Client: The target is ferrous iron transport protein A from Celerinatantimonas.

Target sequence: MTNQATQTGAPQTIKQMQLGNQAVIIKINGTFQQIQRIQMLGLRKGGHIKVVHGPGRRGAVVQSGGARIALGKEIIEQIEVTPINVQEDQTR

Starting nanobody: QVQLQESGGGLVQPGGSLRLSCAASGTSANLNSAGWYRQAPGKERELVASIISGDRTSYAESVEGRFTISRDNVKNTLYLQMNSLKPEDTAMYYCRDFITQSWGQGTQVTVSS

Consultant: Every structure and outcome here reflects how a predictive model sees the interface, and none is a laboratory measurement.

Client: Numbering each chain sequentially, what does S53R+F98L do to the binder?

Consultant: In CDR2, S53 grazes target G46 and G47. In CDR3, F98 rests on target V24 and I84, and its backbone hydrogen-bonds to T82. The mutant is computed to be strongly unfavorable. No reliable pose emerges, so either substitution could be responsible.

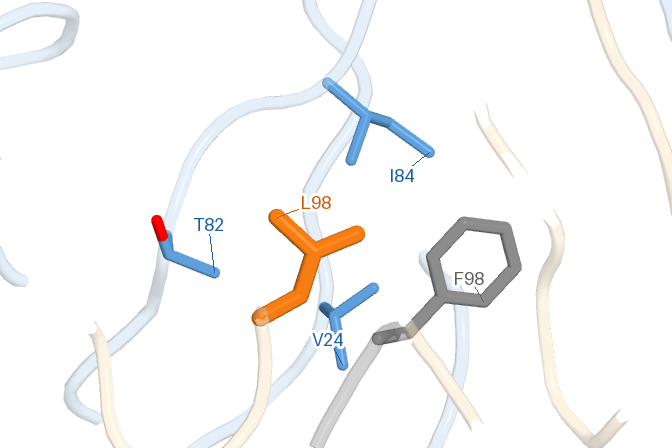
F98L is shown near target V24, T82 and I84, with the old side chain gray, the new one orange and target residues blue. Only one of the repeated predictions is pictured each time, with dashes for its possible hydrogen bonds; the text follows the consensus of the predictions, so the two can differ.

Client: What about I99T+Q101T in CDR3?

Consultant: I99 lies against target I26 and K45, while Q101 touches and hydrogen-bonds to target T82. This pair is computed to be highly unfavorable, leaving the binder's placement uncertain. Threonine may offer too little nonpolar surface at 99, or too little reach at 101.

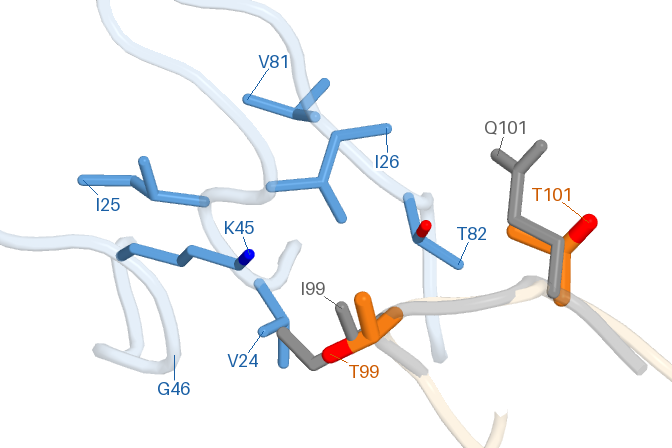
I99T+Q101T is overlaid on the parent's pose beside target I26, K45 and T82.

Client: And S33T+I99E?

Consultant: S33, in CDR1, sits against target G46 and hydrogen-bonds to its backbone; I99 meets target I26 and K45. The change is computed to be very unfavorable, with no dependable pose. Glutamate might pair with K45, but its charge could be costly beside nonpolar I26.

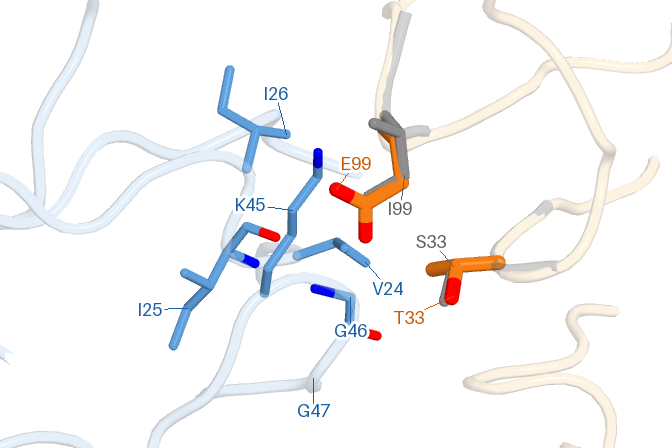
S33T+I99E is placed on the parent's pose near target I26, K45 and G46.

Client: How does S53D+I99P fare?

Consultant: S53 brushes target G46 and G47, and I99 covers target I26 and K45. Replacing them this way is computed to be sharply unfavorable. The geometry is unresolved, though proline could restrict the CDR3 backbone as well as remove the isoleucine's packing.

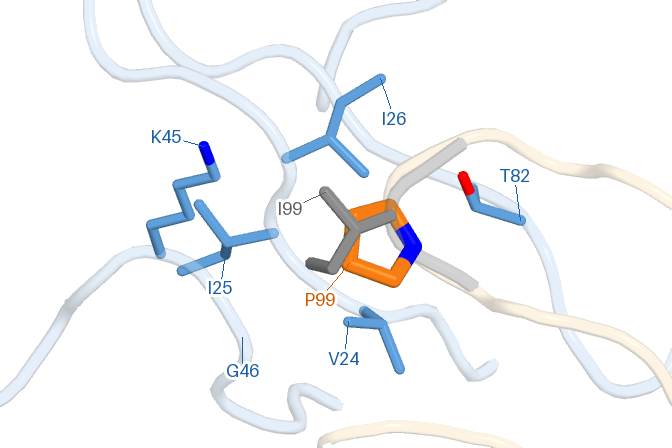
I99P is superimposed on the parent's pose by target I26 and K45.

Client: What happens with I52V+R96K?

Consultant: I52 in CDR2 leans on target G47 and H48, and R96 in CDR3 hydrogen-bonds to the backbone of target P83. Although conservative, the pair is computed to be strongly unfavorable and yields no trustworthy pose. Both side chains shrink, so reach may matter.

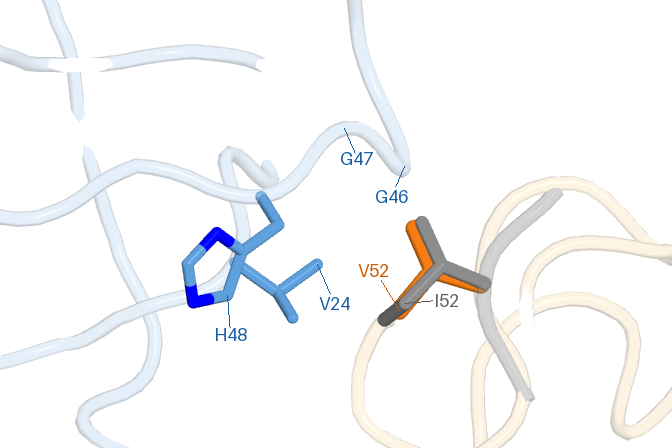
I52V is set on the parent's pose next to target G47 and H48.

Client: And I52A+S53A?

Consultant: I52 contacts target G47 and H48, while S53 skims target G46 and G47. The double alanine mutant is computed to be highly unfavorable. Its placement is uncertain, perhaps because CDR2 loses packing surface.

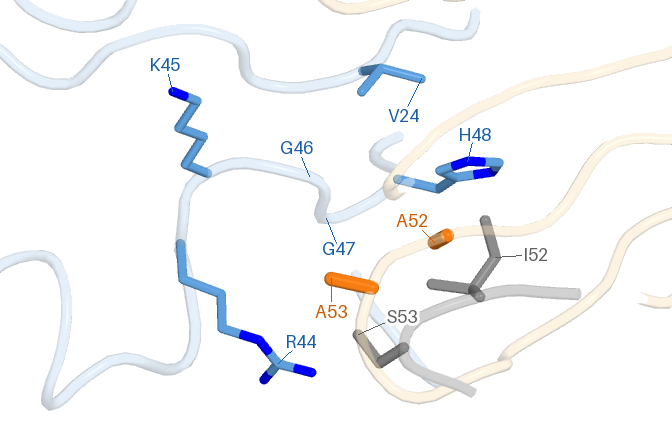
I52A+S53A appears with target G46, G47 and H48.

Client: What does S33I+F98Y give?

Consultant: S33 hydrogen-bonds to the target's G46 backbone, and F98 covers target V24 and I84. Together the substitutions are computed to be very unfavorable, without a credible pose. Isoleucine lacks serine's hydroxyl and may crowd G46, but its effect cannot be separated from the tyrosine's.

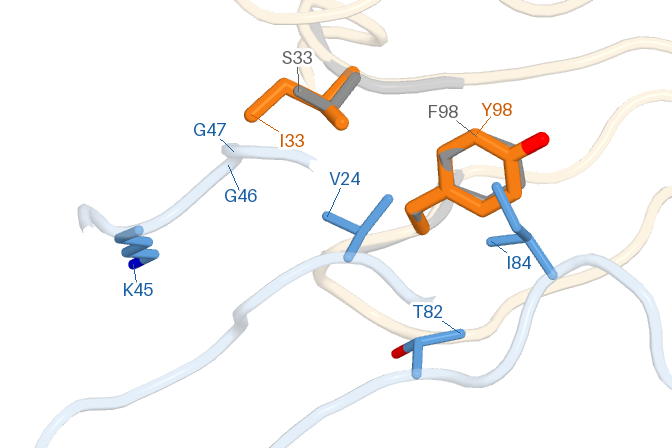
S33I+F98Y is overlaid on the parent's pose near target V24, G46 and I84.

Client: How about S53H+F98L?

Consultant: S53 lightly meets target G46 and G47; F98 lies on target V24 and I84. This mutant is computed to be unfavorable. In a shifted pose, H53 touches target G46 and hydrogen-bonds to its backbone, while binder S33 loses its own bond there. L98 contacts target V24 and T82, keeping the backbone bond but losing I84. The penalty is smaller than for S53R+F98L, suggesting that histidine fits at 53 better than arginine.

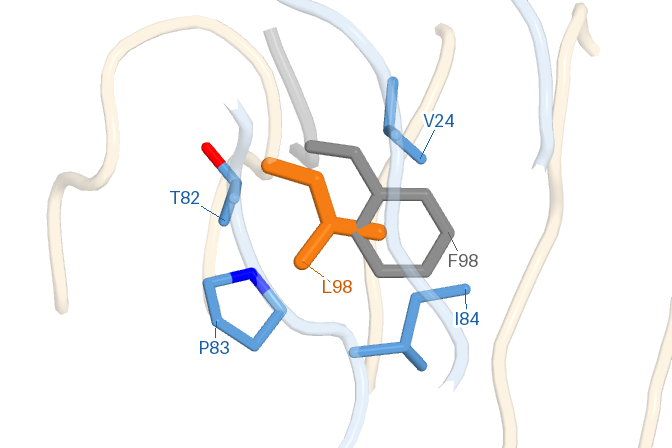
F98L is drawn with target V24, T82, P83 and I84.

Client: What about S53T+R96Y?

Consultant: S53 sits at the edge of target G46 and G47, and R96 bonds to the target's P83 backbone. The result is computed to be strongly unfavorable. No pose is dependable, but a rigid tyrosine may be unable to reproduce the flexible arginine's hydrogen bond.

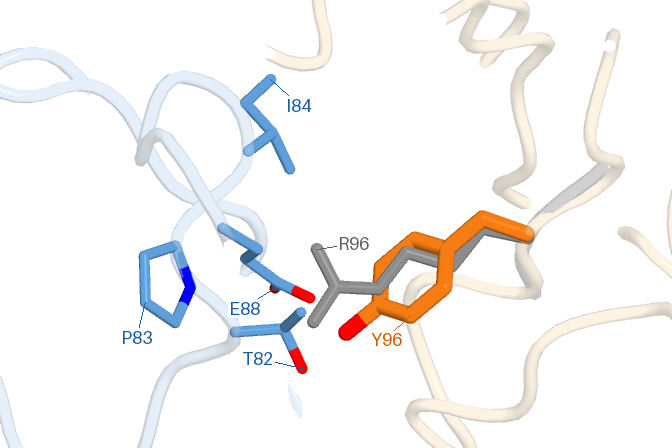
R96Y is placed on the parent's pose beside target T82, P83 and I84.

Client: And I99L+Q101L?

Consultant: I99 touches target I26 and K45, and Q101 hydrogen-bonds to target T82. Leucine at both positions is computed to be highly unfavorable, with the complex poorly defined. L101 has no side-chain group for that bond, and the altered branching at 99 may also matter.

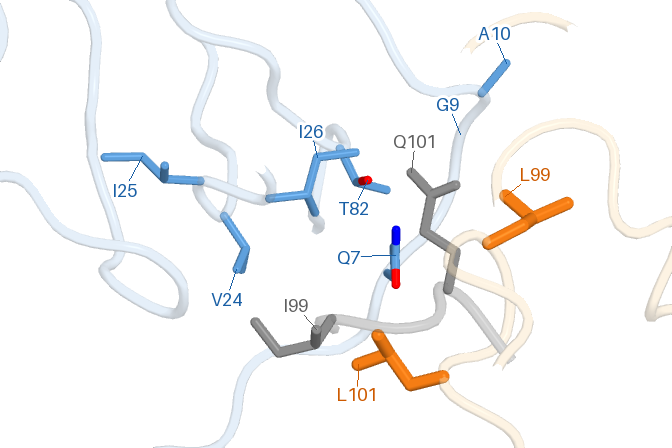
I99L+Q101L is shown with target V24, I26 and T82.

Client: What comes of S53N+R96I?

Consultant: S53 only just reaches target G46 and G47, while R96 bonds to the backbone of target P83. This combination is computed to be very unfavorable and has no reliable placement. Isoleucine cannot supply that bond, and every mutant replacing R96 fares poorly, though always with a second substitution.

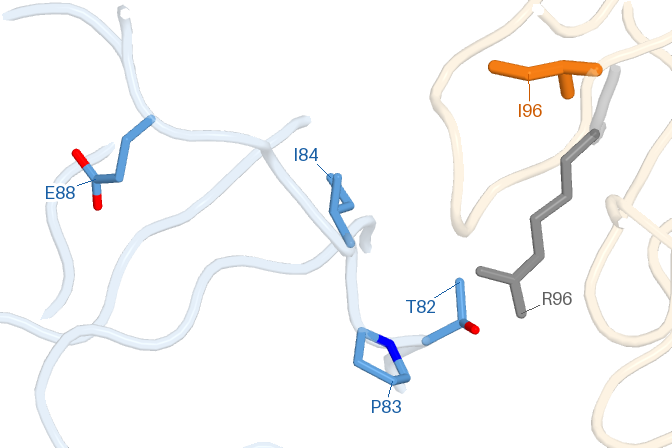
R96I appears near target P83, I84 and E88.

Client: How does I52N+Q101H compare with the parent?

Consultant: The parent is still the starting design, with I52 against target G47 and H48 and Q101 bonded to target T82. Against it, the mutant is computed to be sharply unfavorable. The pose is uncertain; asparagine may pack poorly, or histidine may miss the bond.

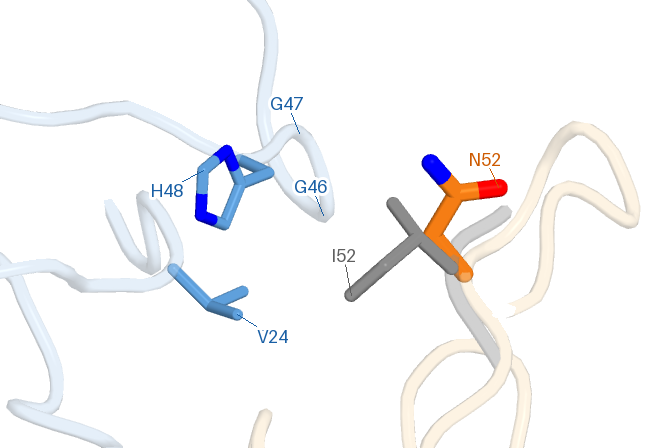
I52N is superimposed on the parent's pose by target G47 and H48.

Client: And I52F+F98Y?

Consultant: I52 meets target G47 and H48, and F98 meets target V24 and I84. The pair is computed to be favorable and becomes the parent. F52 spans target V24, H48 and I84, while Y98 keeps the old contacts and adds packing on T82. Binder S53 now settles against target G46 with a backbone-to-backbone hydrogen bond, and binder R56 bonds to target H48. The rings plausibly cover the nonpolar V24 and I84 patch together, though neither earns the credit alone.

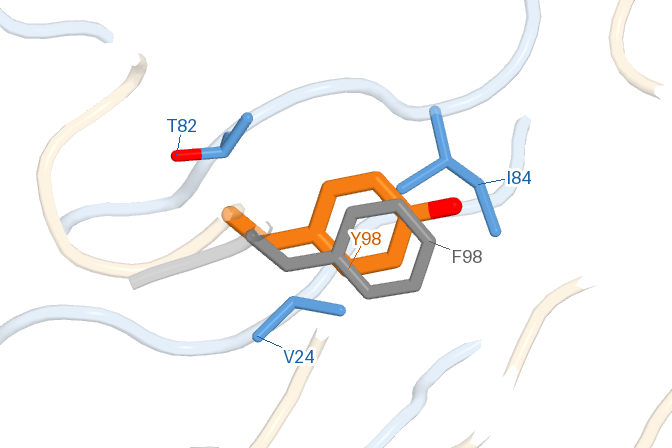
F98Y is drawn beside target V24, T82 and I84.

Client: What does S53R+Y98P do to this parent?

Consultant: S53 hydrogen-bonds to the target backbone at G46 and G47; Y98 covers target V24, T82 and I84. The mutant is computed to be strongly unfavorable. The binder docks differently, with R53 in a salt bridge to target E77 and P98 against target K15 and Q16. Proline lacks both an aromatic ring and a backbone NH, which may undermine the original site.

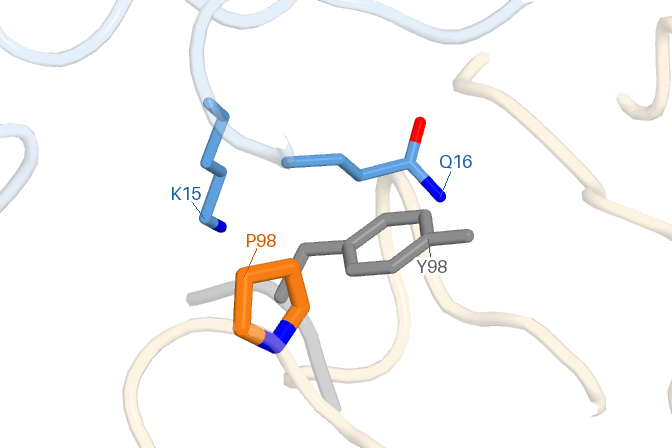
Y98P is shown near target K15 and Q16, with the parent laid onto the mutant's pose.

Client: How about F52L+Y98F?

Consultant: Both rings touch target V24 and I84, with F52 also on H48 and Y98 on T82. The exchange is computed to be highly unfavorable. The pose shifts, and F98 retains the tyrosine's contacts, but L52 reaches only H48. Binder S33 and S53 lose their packing on target G46, and the backbone-to-backbone bond goes too. Leucine may be too small to hold CDR2 in place.

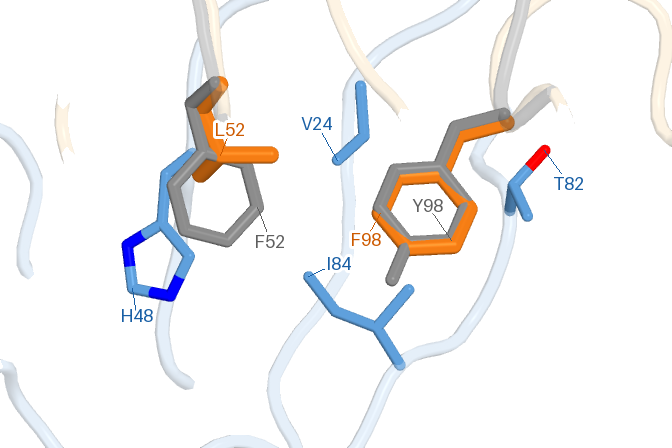
F52L+Y98F appears with target V24, H48, T82 and I84, the parent overlaid on the mutant's pose.

Client: And S33N+R56H?

Consultant: S33 touches and hydrogen-bonds to target G46, as R56 in CDR2 does with target H48. This mutant is computed to be very unfavorable, with no convincing pose. Like threonine and isoleucine, asparagine may be too bulky at 33, although the shorter side chain at 56 could also be responsible.

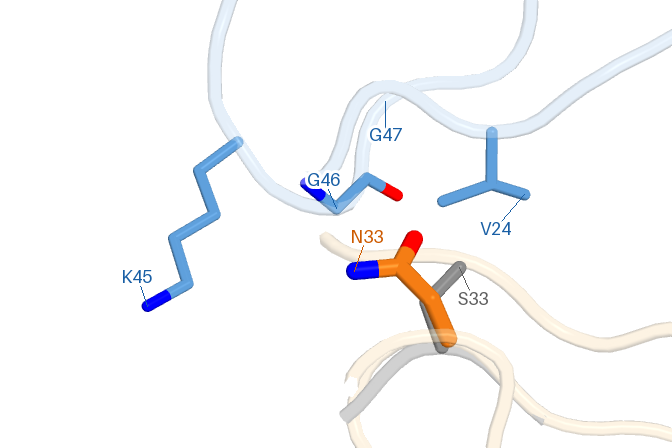
S33N is set on the parent's pose near target V24 and G46.

Client: What happens with F52Q+Y98F?

Consultant: F52 lies across target V24, H48 and I84, and Y98 across target V24, T82 and I84. These substitutions are computed to be strongly unfavorable. In a shifted pose, Q52 touches H48 and bonds to its backbone, while F98 trades T82 for H48. Binder R56, R96 and W103 gain contacts with target G65, T82 and V86 respectively, but S53 loses its hold on target G46. The additions apparently cannot replace that hold and the aromatic packing at 52.

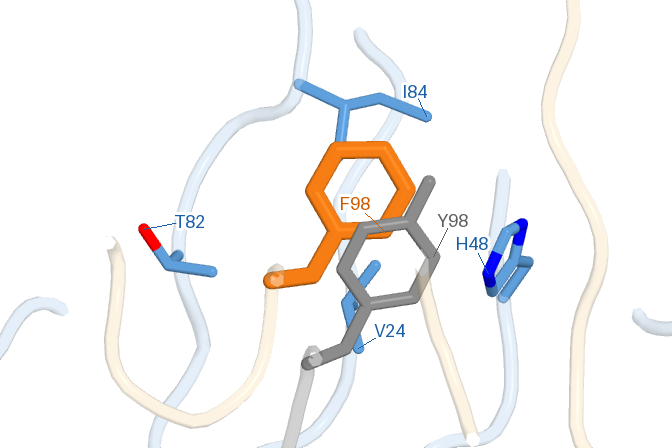
Y98F is drawn with target V24, H48, T82 and I84.

Client: And S53N+S58L?

Consultant: S53 bonds to the target backbone at G46 and G47, while S58, also in CDR2, has no consistent contact. The mutant is computed to be favorable, and both substitutions are kept. N53 retains the packing and backbone-to-backbone bond with G46 and now hydrogen-bonds to the backbone of target K45. L58 grazes target Q22, H48 and I84, while binder R56 stops packing on H48 but keeps its bond. Asparagine's reach or leucine's added surface may help; their effects are not separated.

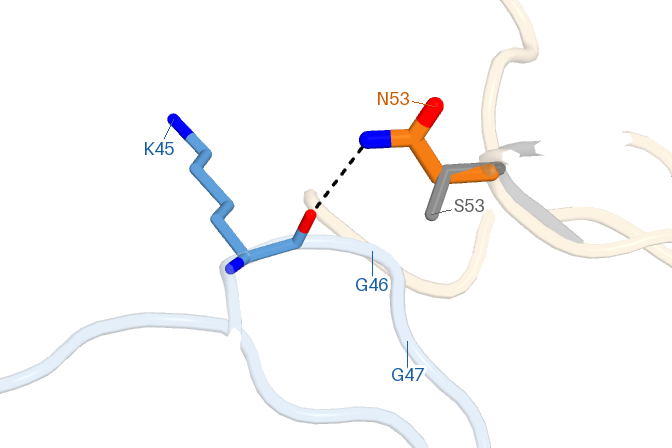
S53N is shown beside target K45, G46 and G47.

Client: Which design comes out best overall?

Consultant: The one carrying I52F+S53N+S58L+F98Y is computed to be far more favorable than the start, with a confidently predicted interface.

Its sequence: QVQLQESGGGLVQPGGSLRLSCAASGTSANLNSAGWYRQAPGKERELVASIFNGDRTLYAESVEGRFTISRDNVKNTLYLQMNSLKPEDTAMYYCRDYITQSWGQGTQVTVSS

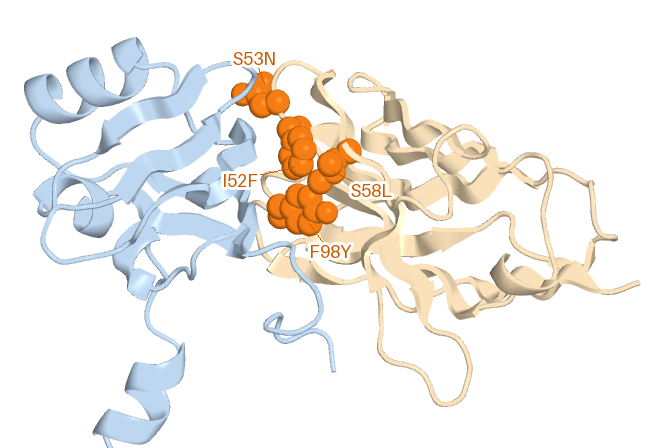
The whole complex shows the target in pale blue and the binder in pale orange, with the side chains of I52F+S53N+S58L+F98Y as orange spheres.

Client: What does this target want from a binder?

Consultant: The predictions favor aromatic rings at binder positions 52 and 98, here phenylalanine and tyrosine, over target V24 and I84, with framework L47 also against I84. They also favor hydrogen bonds to the target's backbone: a small S33 to G46, N53 to K45 and G46, a long R96 to P83, and framework Y37 to I84. Around these, binder R56 and Q101 bond to target H48 and T82, nonpolar I99 lies against target K45, and leucine is accommodated at 58.

They disfavor mutants with a larger residue at 33, a smaller or polar one at 52, arginine at 53, leucine or proline at 98, or replacements of R96, I99 and Q101. Because the substitutions all come in pairs, these are inferences. F98Y and S53N each appear in both unfavorable and favorable mutants, so a substitution is best judged together with its neighbors.